The target is large ribosomal subunit protein eL14 from the Methanomada group: MPAIEVGRVCIKTAGREAGKVCVIVDILDKNFVIVDGLVKRRRCNIKHLEPTEKKVDIPKGASTEEVKLALDAAGLLKEE

The starting binder is an antibody Fv: VH: EVQLVQSGAEVKKPGASVKVSCKASGYTFTQYAMHWVRQAPGQGLEWIGGILPYTGQTFYRRKFQGRVTMTADTSTSTVYMELSSLRSEDTAVYYCARADDVSDSYFAYWGQGTLVTVSS VL: DVQVTQSPSSLSASVGDRVTITCRSSQSVIDYYGDDELSWYLHKPGKAPQLLIYEASNRASGVPDRFSGSGSGTDFTLTISSLQPEDFATYYCQQHRKLPYTFGQGTKVEIK

Computed backbone of the complex, before any changes:
């Protein structure tokens, strides 16, 4: 399993945003992270994420615009 | 308080280059993109491009590709835009701009503008 | 590229008039959440642009409530319900759904 870390590209696996691409922007504790990207910026349980092998280079706490632009540069904004 | 402070007006001859600075304060510089927008006399606003200061990744409007270079210096929280091979139609006020909040990409914060005049 | 077209290019009006400016986008600017990625700016000579409306209909902080935005998808309207002397300016809409970000050509509002 790819590491859970800032910049990790994930697929949401649960909820109404299931299937959407997101990025971890902050790690809160062993169970929860903050995600952003094609999902609205929010706290998320790591059990609801499928980490991918892909990672984008962003700072902790990167803005939604920075996350979206980094995903776009990596060719990842069109994935569902 | 977010502030964007730009360098002073420039007068250049055709064929020269200009480098405009935008010094940011009041926020975590690397967490936000910085954009450049210009307005030539009698014309509308035109997006030129932007930069992600954390990585240095840039995004340029196609018409400026090859003539514009944007850089960021995180130690001084300053973004630079350099435009080369200047023509008279590059005469404009150049603005740096940043999005409002972590959640959005509309431009709430603007620098004061830098007039660049290209004349023989 | 997403093209954004404003109408009219200019208008003249009296203090107290209701003013309406339209903005049309060549593609939908709705994001994955159903939010319209369209904003409105006011620009006066010698000053930086000022954000008025974001996400089609939300007033930015400090913007008087005589300014309102409406529309969704591709068709948008900025309304000034009662024009004031300080509203003499050029108004721009902007889409930020896709790069390159693009502005409308502007609408110059002149006070008689």
């Amino acid at each position: 399993m790819p590491a859970i870390e800032v910049g990790r590209v994930c697929i949401k696996t649960a909820g109404r945003e299931a299937g959407k691409v997101c990025v971890i922007v902050d790690i809160l504790d062993k169970n929860f992270v903050i995600v952003d990207g094609l999902v609205k910026r929010r706290r998320c349980n790591i059990k609801h994420l499928e980490p991918t092998e892909k990672k984008v280079d962003i700072p902790k706490g990167a803005s939604t615009e920075e996350v979206k632009l980094a995903l776009d540069a990596a060719g990842l904004l069109k994935e569902e | 308080e977010v502030q964007l402070v730009q360098s002073g007006a420039e007068v250049k001859k055709p064929g020269a280059s200009v480098k405009v600075s935008c010094k940011a304060s009041g926020y975590t510089f690397t967490q936000y993109a910085m954009h450049w927008v210009r307005q030539a006399p009698g014309q509308g606003l035109e997006w030129i491009g932007g930069i992600l200061p954390y990585t240095g990744q840039t995004f340029y409007r196609r018409k400026f590709q090859g003539r514009v270079t944007m850089t960021a210096d995180t130690s001084t929280s300053t973004v630079y835009m350099e435009l080369s091979s200047l023509r008279s139609e590059d005469t404009a006020v150049y603005y740096c701009a940043r999005a409002d909040d972590v959640s959005d990409s509309y431009f709430a914060y603007w620098g004061q503008g830098t007039l660049v005049t290209v004349s023989s | 590229d997403v093209q954004v077209t404003q109408s009219p290019s200019s208008l003249s009006a009296s203090v107290g008039d209701r003013v309406t400016i339209t903005c049309r986008s060549s593609q939908s600017v709705i994001d994955y959440y159903g939010d319209d990625e369209l904003s409105w700016y006011l620009h006066k000579p010698g000053k930086a642009p000022q954000l008025l409306i974001y996400e089609a209909s939300n007033r930015a902080s400090g913007v008087p409530d005589r300014f309102s935005g409406s529309g969704s998808g591709t068709d948008f309207t900025l309304t000034i319900s009662s024009l004031q002397p300080e509203d003499f300016a050029t108004y721009y809409c902007q889409q930020h759904r896709k790069l390159p970000y693009t502005f409308g050509q502007g609408t110059k509002v002149e006070i008689k």

The site centers on the target's helix from T64 to A73, with the D57–S63 loop on one side and L38, V39 and K40 on the other. Binder residues carry H: for the heavy chain or L: for the light chain, target residues have no prefix, and numbering is sequential along each chain. All structures and outcomes here are computed predictions, not measurements.

## Tryptophan in CDR-L1

What does L:Y32W do to the starting design? It ranks far worse. The tyrosine rests against the target's L38, while the tryptophan variant has no reliable predicted placement. The larger ring may not fit there.

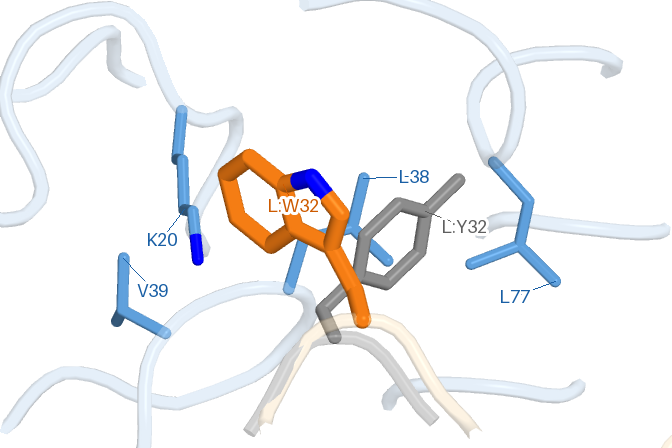
L:Y32W laid onto the earlier pose, with the old side chain gray, the new one orange, and target K20, L38, V39 and L77 blue. The close-ups each come from a single predicted structure, whose polar contacts are dashed; the text counts only contacts that most of the models share.

## Serine in CDR-H3

How does H:V102S fare? It scores far below the start. The valine touches R41 and S63 and hydrogen-bonds to T64 through its backbone. Serine could make the same backbone bonds, yet the complex becomes uncertain, suggesting that the branched, nonpolar side chain helps seat this loop.

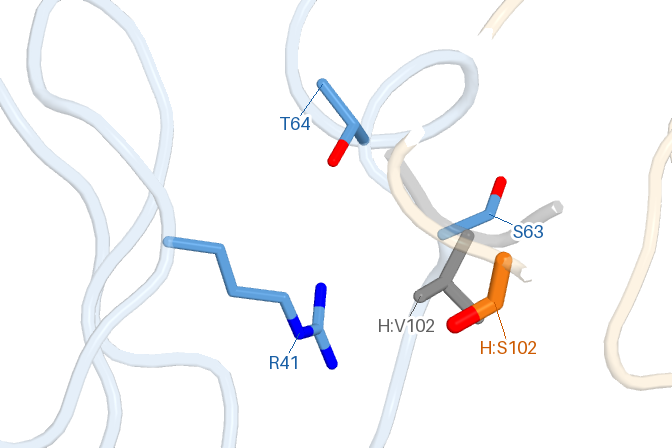
H:V102S beside target R41, S63 and T64.

## Histidine and glutamate in the heavy chain

What about H:Y54H/H:S103E? This design also ranks far worse, with no dependable binding geometry. H:Y54 in CDR-H2 lies along D57, I58 and P59, while H:S103 in CDR-H3 only grazes T64. A smaller ring may cover less surface, and glutamate may be repelled by nearby E65, but the two effects cannot be separated.

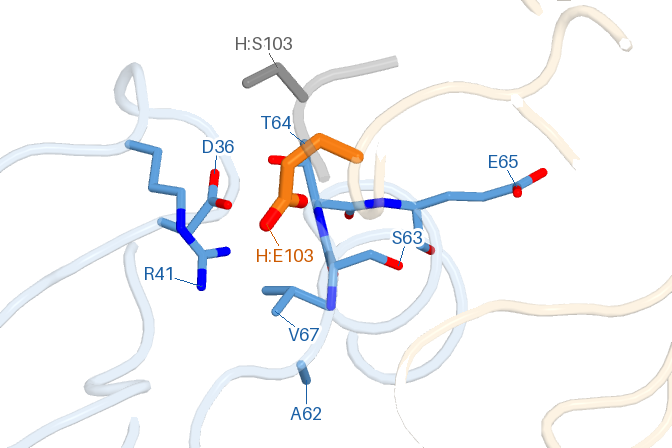
H:S103E laid onto the earlier pose, near target D36, R41, T64 and E65.

## Neighbors in CDR-H3

Where does H:D104H/H:S105K land? It ranks better than the start and becomes the running best. The aspartate hardly reaches T64 and E65, whereas histidine sits against S63 and T64 and hydrogen-bonds to the backbones of T64 and E65. Lysine makes less contact with E65 than serine does.

Elsewhere, the backbone of L:H96 gains a bond to K68, and H:V102 leaves R41. The histidine's contacts and the removal of negative charge near E65 plausibly help, though neither mutation is tested alone.

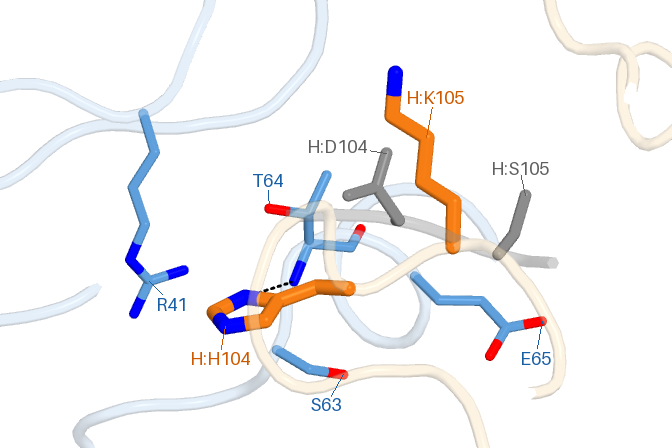
H:D104H/H:S105K with target R41, S63, T64 and E65.

## Glutamate in CDR-H1

Does H:Y32E change the ranking? It comes out about level, so the running best stays. Tyrosine contacts S63 and bonds to E66 through its backbone, while glutamate only brushes both. H:K105 moves against E65 but also near the like-charged K68, and the L:H96 bond disappears. The tyrosine ring appears dispensable.

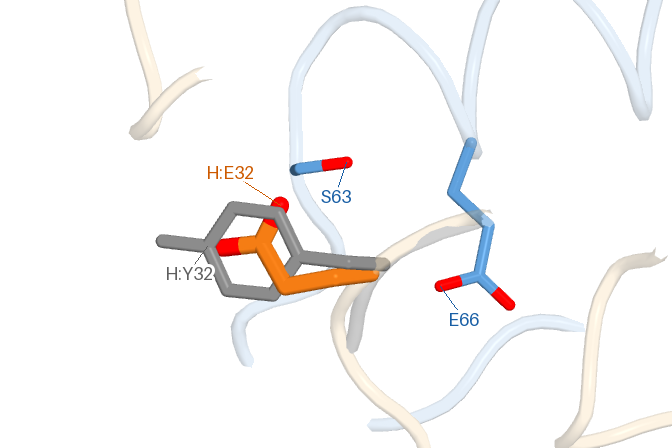
H:Y32E beside target S63 and E66.

## Two heavy-chain threonines

What follows from H:T30H/H:T55K? The design scores below the running best. Histidine keeps the CDR-H1 contact with P59, and lysine in CDR-H2 still touches D57 without forming a salt bridge. H:Q57 loses A73 and L:H96 loses its bond to K68, so the larger side chains may shift the fit.

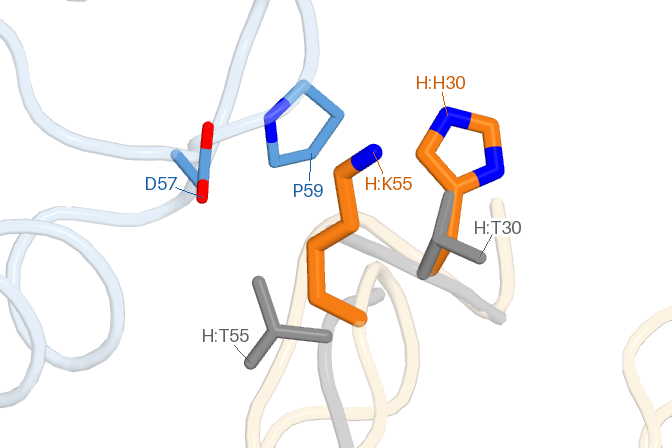
H:T30H/H:T55K with target D57 and P59.

## The first loop of each chain

How does H:H35N/L:Y32F compare? It ranks far worse and cannot be placed with confidence. In the running best, H:H35 hydrogen-bonds to E65, while L:Y32 meets L38 and bonds to K20 through its backbone. Asparagine may be too short to reach E65, and phenylalanine lacks tyrosine's hydroxyl; either could matter.

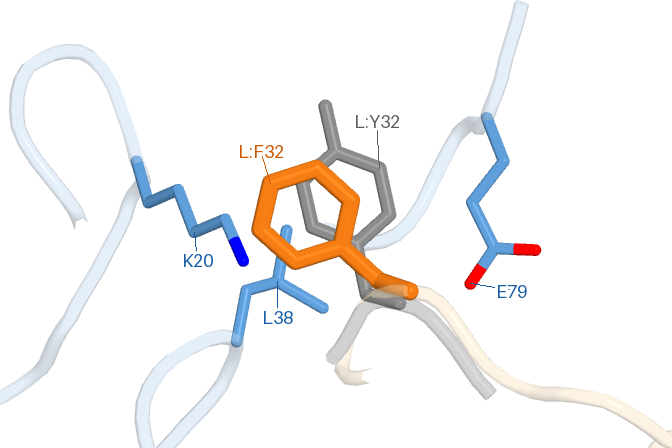
L:Y32F laid onto the earlier pose, near target K20, L38 and E79.

## Two tyrosines, two other rings

What happens with H:Y54F/L:Y33H? The pair ranks worse. Phenylalanine still covers D57 through P59, and histidine in CDR-L1 keeps V39 and K40 while adding a bond to the K40 backbone.

Farther away, H:V102 gains contacts with R41, S63 and T64, but H:Q31 loses A62, H:Y32 loses E66 and H:L52 loses A70. These mixed changes do not clearly explain the drop.

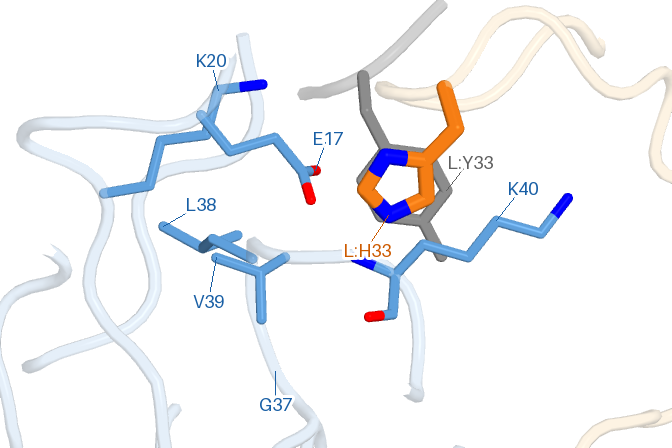
L:Y33H among target E17, G37, L38, V39 and K40.

## Proline and phenylalanine

And H:Y54P/L:Y32F? It scores far below the running best, with no trustworthy pose. Proline removes the ring lying along D57 through P59 and may distort CDR-H2. The light-chain mutation again removes a hydroxyl from the ring beside L38, so proline cannot take sole blame.

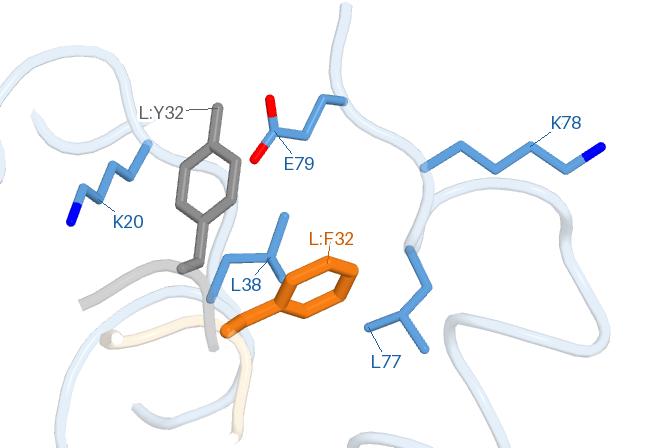
L:Y32F with target K20, L38, L77 and E79.

## Phenylalanine in CDR-L3

What is the effect of L:Y101F? The design ranks far worse, and its placement becomes uncertain. Tyrosine hydrogen-bonds to E65, and phenylalanine differs only in lacking the hydroxyl. That points to the bond as an anchor, probably because a carboxylate within an interface needs donors to replace water.

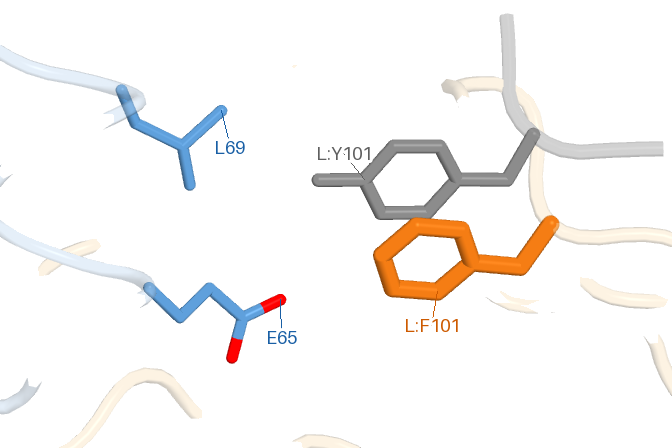
L:Y101F beside target E65 and L69.

## A histidine in each chain

How does H:Q31H/L:Y33H do? It falls far below the running best. H:H31 in CDR-H1 retains glutamine's bonds to K60 and S63, adds one to G61, and trades contact with A62 for P59. L:H33 stays against V39 and K40 and adds bonds to their backbones and to E17.

However, L:Y101 loses its bond to E65, L:H96 loses its bond to K68, and H:K105 approaches that same lysine. New bonds at the edges seem a poor exchange for these central ones.

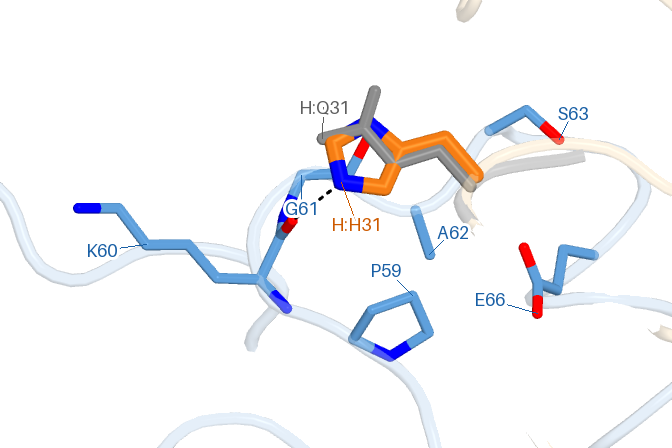
H:Q31H along target P59, K60, G61, A62 and S63.

## Isoleucine and glutamine

Where does H:F59I/L:E37Q rank? Far worse, with no settled arrangement on the target. H:F59 in CDR-H2 covers L69 and A73, and L:E37 in CDR-L1 forms a salt bridge with K68. The pair removes both a flat hydrophobic ring and a complementary charge, and either loss could be responsible.

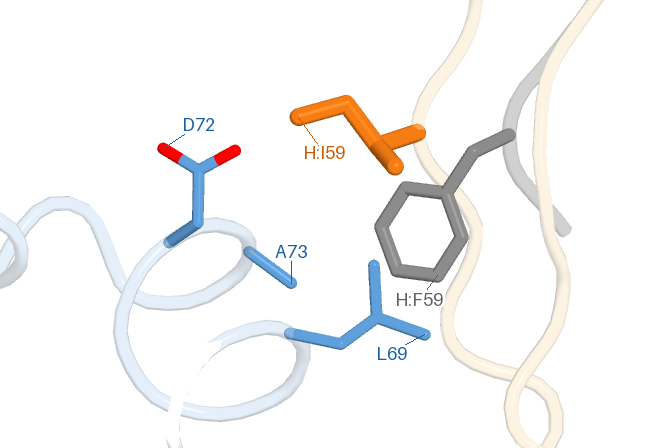
H:F59I near target L69, D72 and A73.

## Revisiting CDR-H1 and CDR-H3

What comes of H:Y32H/H:K105S? It scores above the running best and takes its place, with H:D104H retained. Histidine preserves tyrosine's contact with S63 and backbone bond to E66. Serine, the starting residue, nestles against E65, which lysine only skims.

H:V102 regains backbone bonding with T64, while H:L52 loses A70 and L:H96 loses K68. The small serine may let CDR-H3 settle more closely, although the gain belongs to the pair.

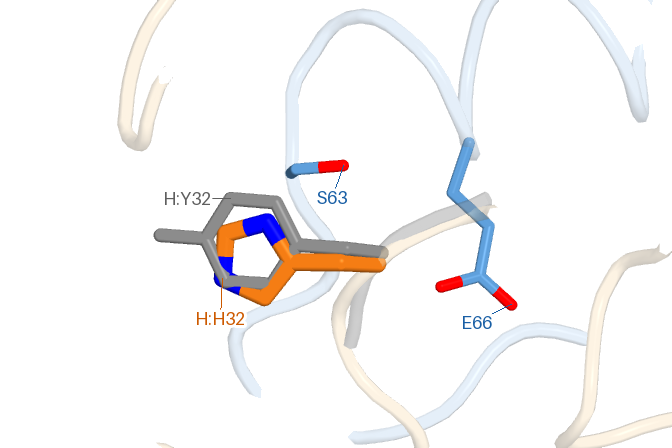
H:Y32H beside target S63 and E66.

## Two heavy-chain alanines

What does H:A33Y/H:A99H bring? It ranks far worse, and no convincing complex emerges. Both alanines, in CDR-H1 and CDR-H3 respectively, lie just within reach of E65, and H:A33 also grazes L69. Light contact need not mean spare room, and one or both rings probably crowd the helix.

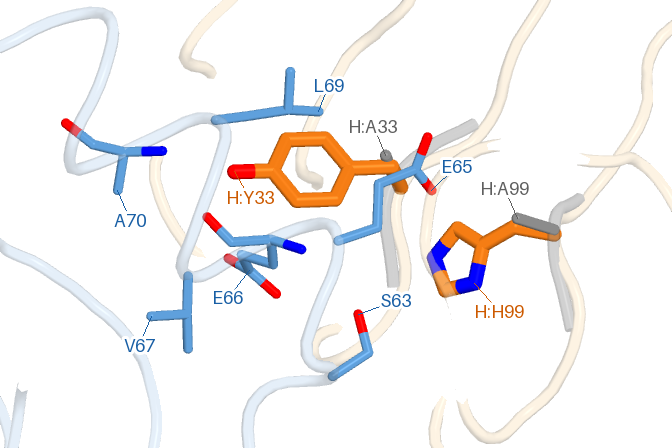
H:A33Y/H:A99H laid onto the earlier pose, near target E65, E66, L69 and A70.

## Serine in CDR-H2

How does H:T55S compare? It ranks better and is carried forward as the running best. Serine touches D57 just as threonine does, while H:L52 regains A70 and L:Y32 reaches L77. The local contact does not explain the gain, but dropping a methyl group may allow a closer overall fit.

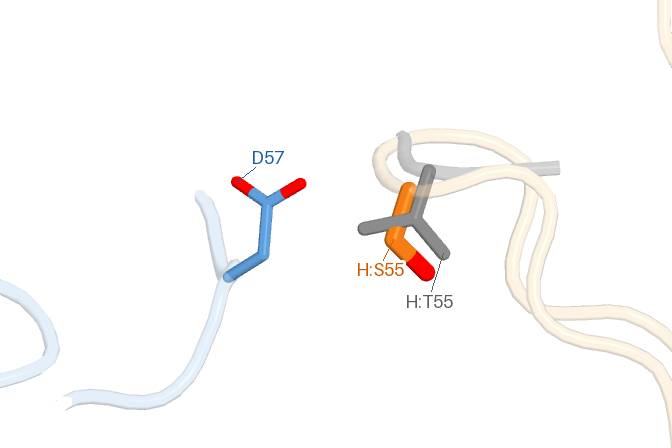
H:T55S beside target D57.

## Asparagine and tyrosine

What about H:H35N/L:R97Y? This design scores below the running best. Asparagine scarcely reaches E65 and loses histidine's hydrogen bond. In CDR-L3, arginine's salt bridge with E79 gives way to a tyrosine with no consistent partner. H:A33 picks up contact with E65 as H:S105 loses it. Either missing polar interaction could account for the decline.

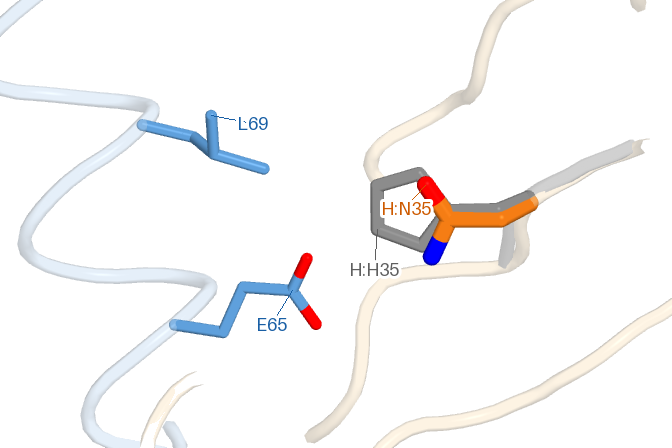
H:H35N near target E65 and L69.

## Two hydrophobic positions in CDR-H2

How does H:L52W/H:F59M fare? It ranks far worse, leaving the binding mode unresolved. H:L52 fits against E66, L69 and A70, next to H:F59 on L69 and A73. Tryptophan may be too bulky, or flexible methionine may replace the flat ring poorly.

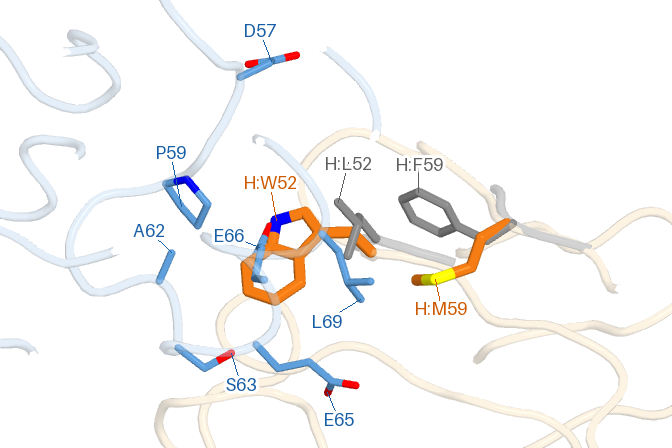
H:L52W/H:F59M laid onto the earlier pose, near target P59, E65, E66 and L69.

## What the target wants

The best design overall carries H:Y32H/H:T55S/H:D104H and ranks far better than the start, with a confidently predicted interface: VH: EVQLVQSGAEVKKPGASVKVSCKASGYTFTQHAMHWVRQAPGQGLEWIGGILPYSGQTFYRRKFQGRVTMTADTSTSTVYMELSSLRSEDTAVYYCARADDVSHSYFAYWGQGTLVTVSS VL: DVQVTQSPSSLSASVGDRVTITCRSSQSVIDYYGDDELSWYLHKPGKAPQLLIYEASNRASGVPDRFSGSGSGTDFTLTISSLQPEDFATYYCQQHRKLPYTFGQGTKVEIK

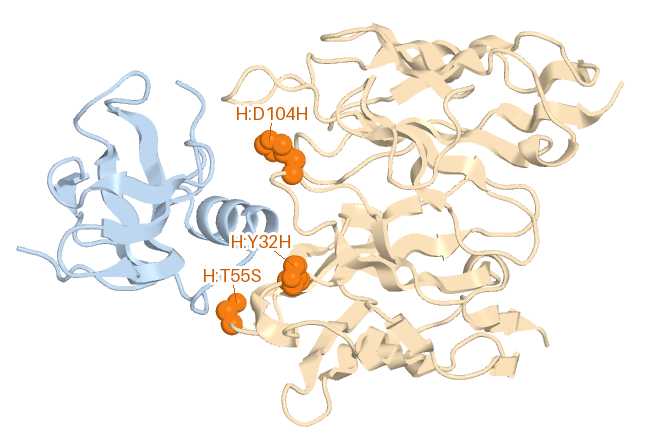
The whole final complex, with the target pale blue, the binder pale orange and the side chains that differ from the start as orange spheres.

The predictions favor hydrogen-bond donors around the target's E65: tyrosine at L:101, where the evidence is cleanest, and histidine at H:35. Small residues at H:33, H:99 and H:105 appear to suit the space nearby. In CDR-H3, valine is preferred to serine at H:102. The better designs also share histidine at H:104, though neither residue is among the final design's main contacts.

Along the helix, L69, A70 and A73 form a nonpolar patch served by H:L52, H:F59 and L:L99. The D57–S63 loop takes tyrosine at H:54, a small serine at H:55 and backbone bonding from H:Q31, while H:32 tolerates some variety. On the other flank, L:Y32 and L:Y33 cover L38 through K40. Complementary charges complete the modelled interface, with L:D35 facing K40, and L:R97 and L:K98 facing E79.

The predictions argue against removing donors from E65, adding bulk against the helix or at L:32, and giving up salt bridges, though several of these lessons rest on paired mutations. They favor modest changes that leave the bonds to E65 and the nonpolar contacts intact.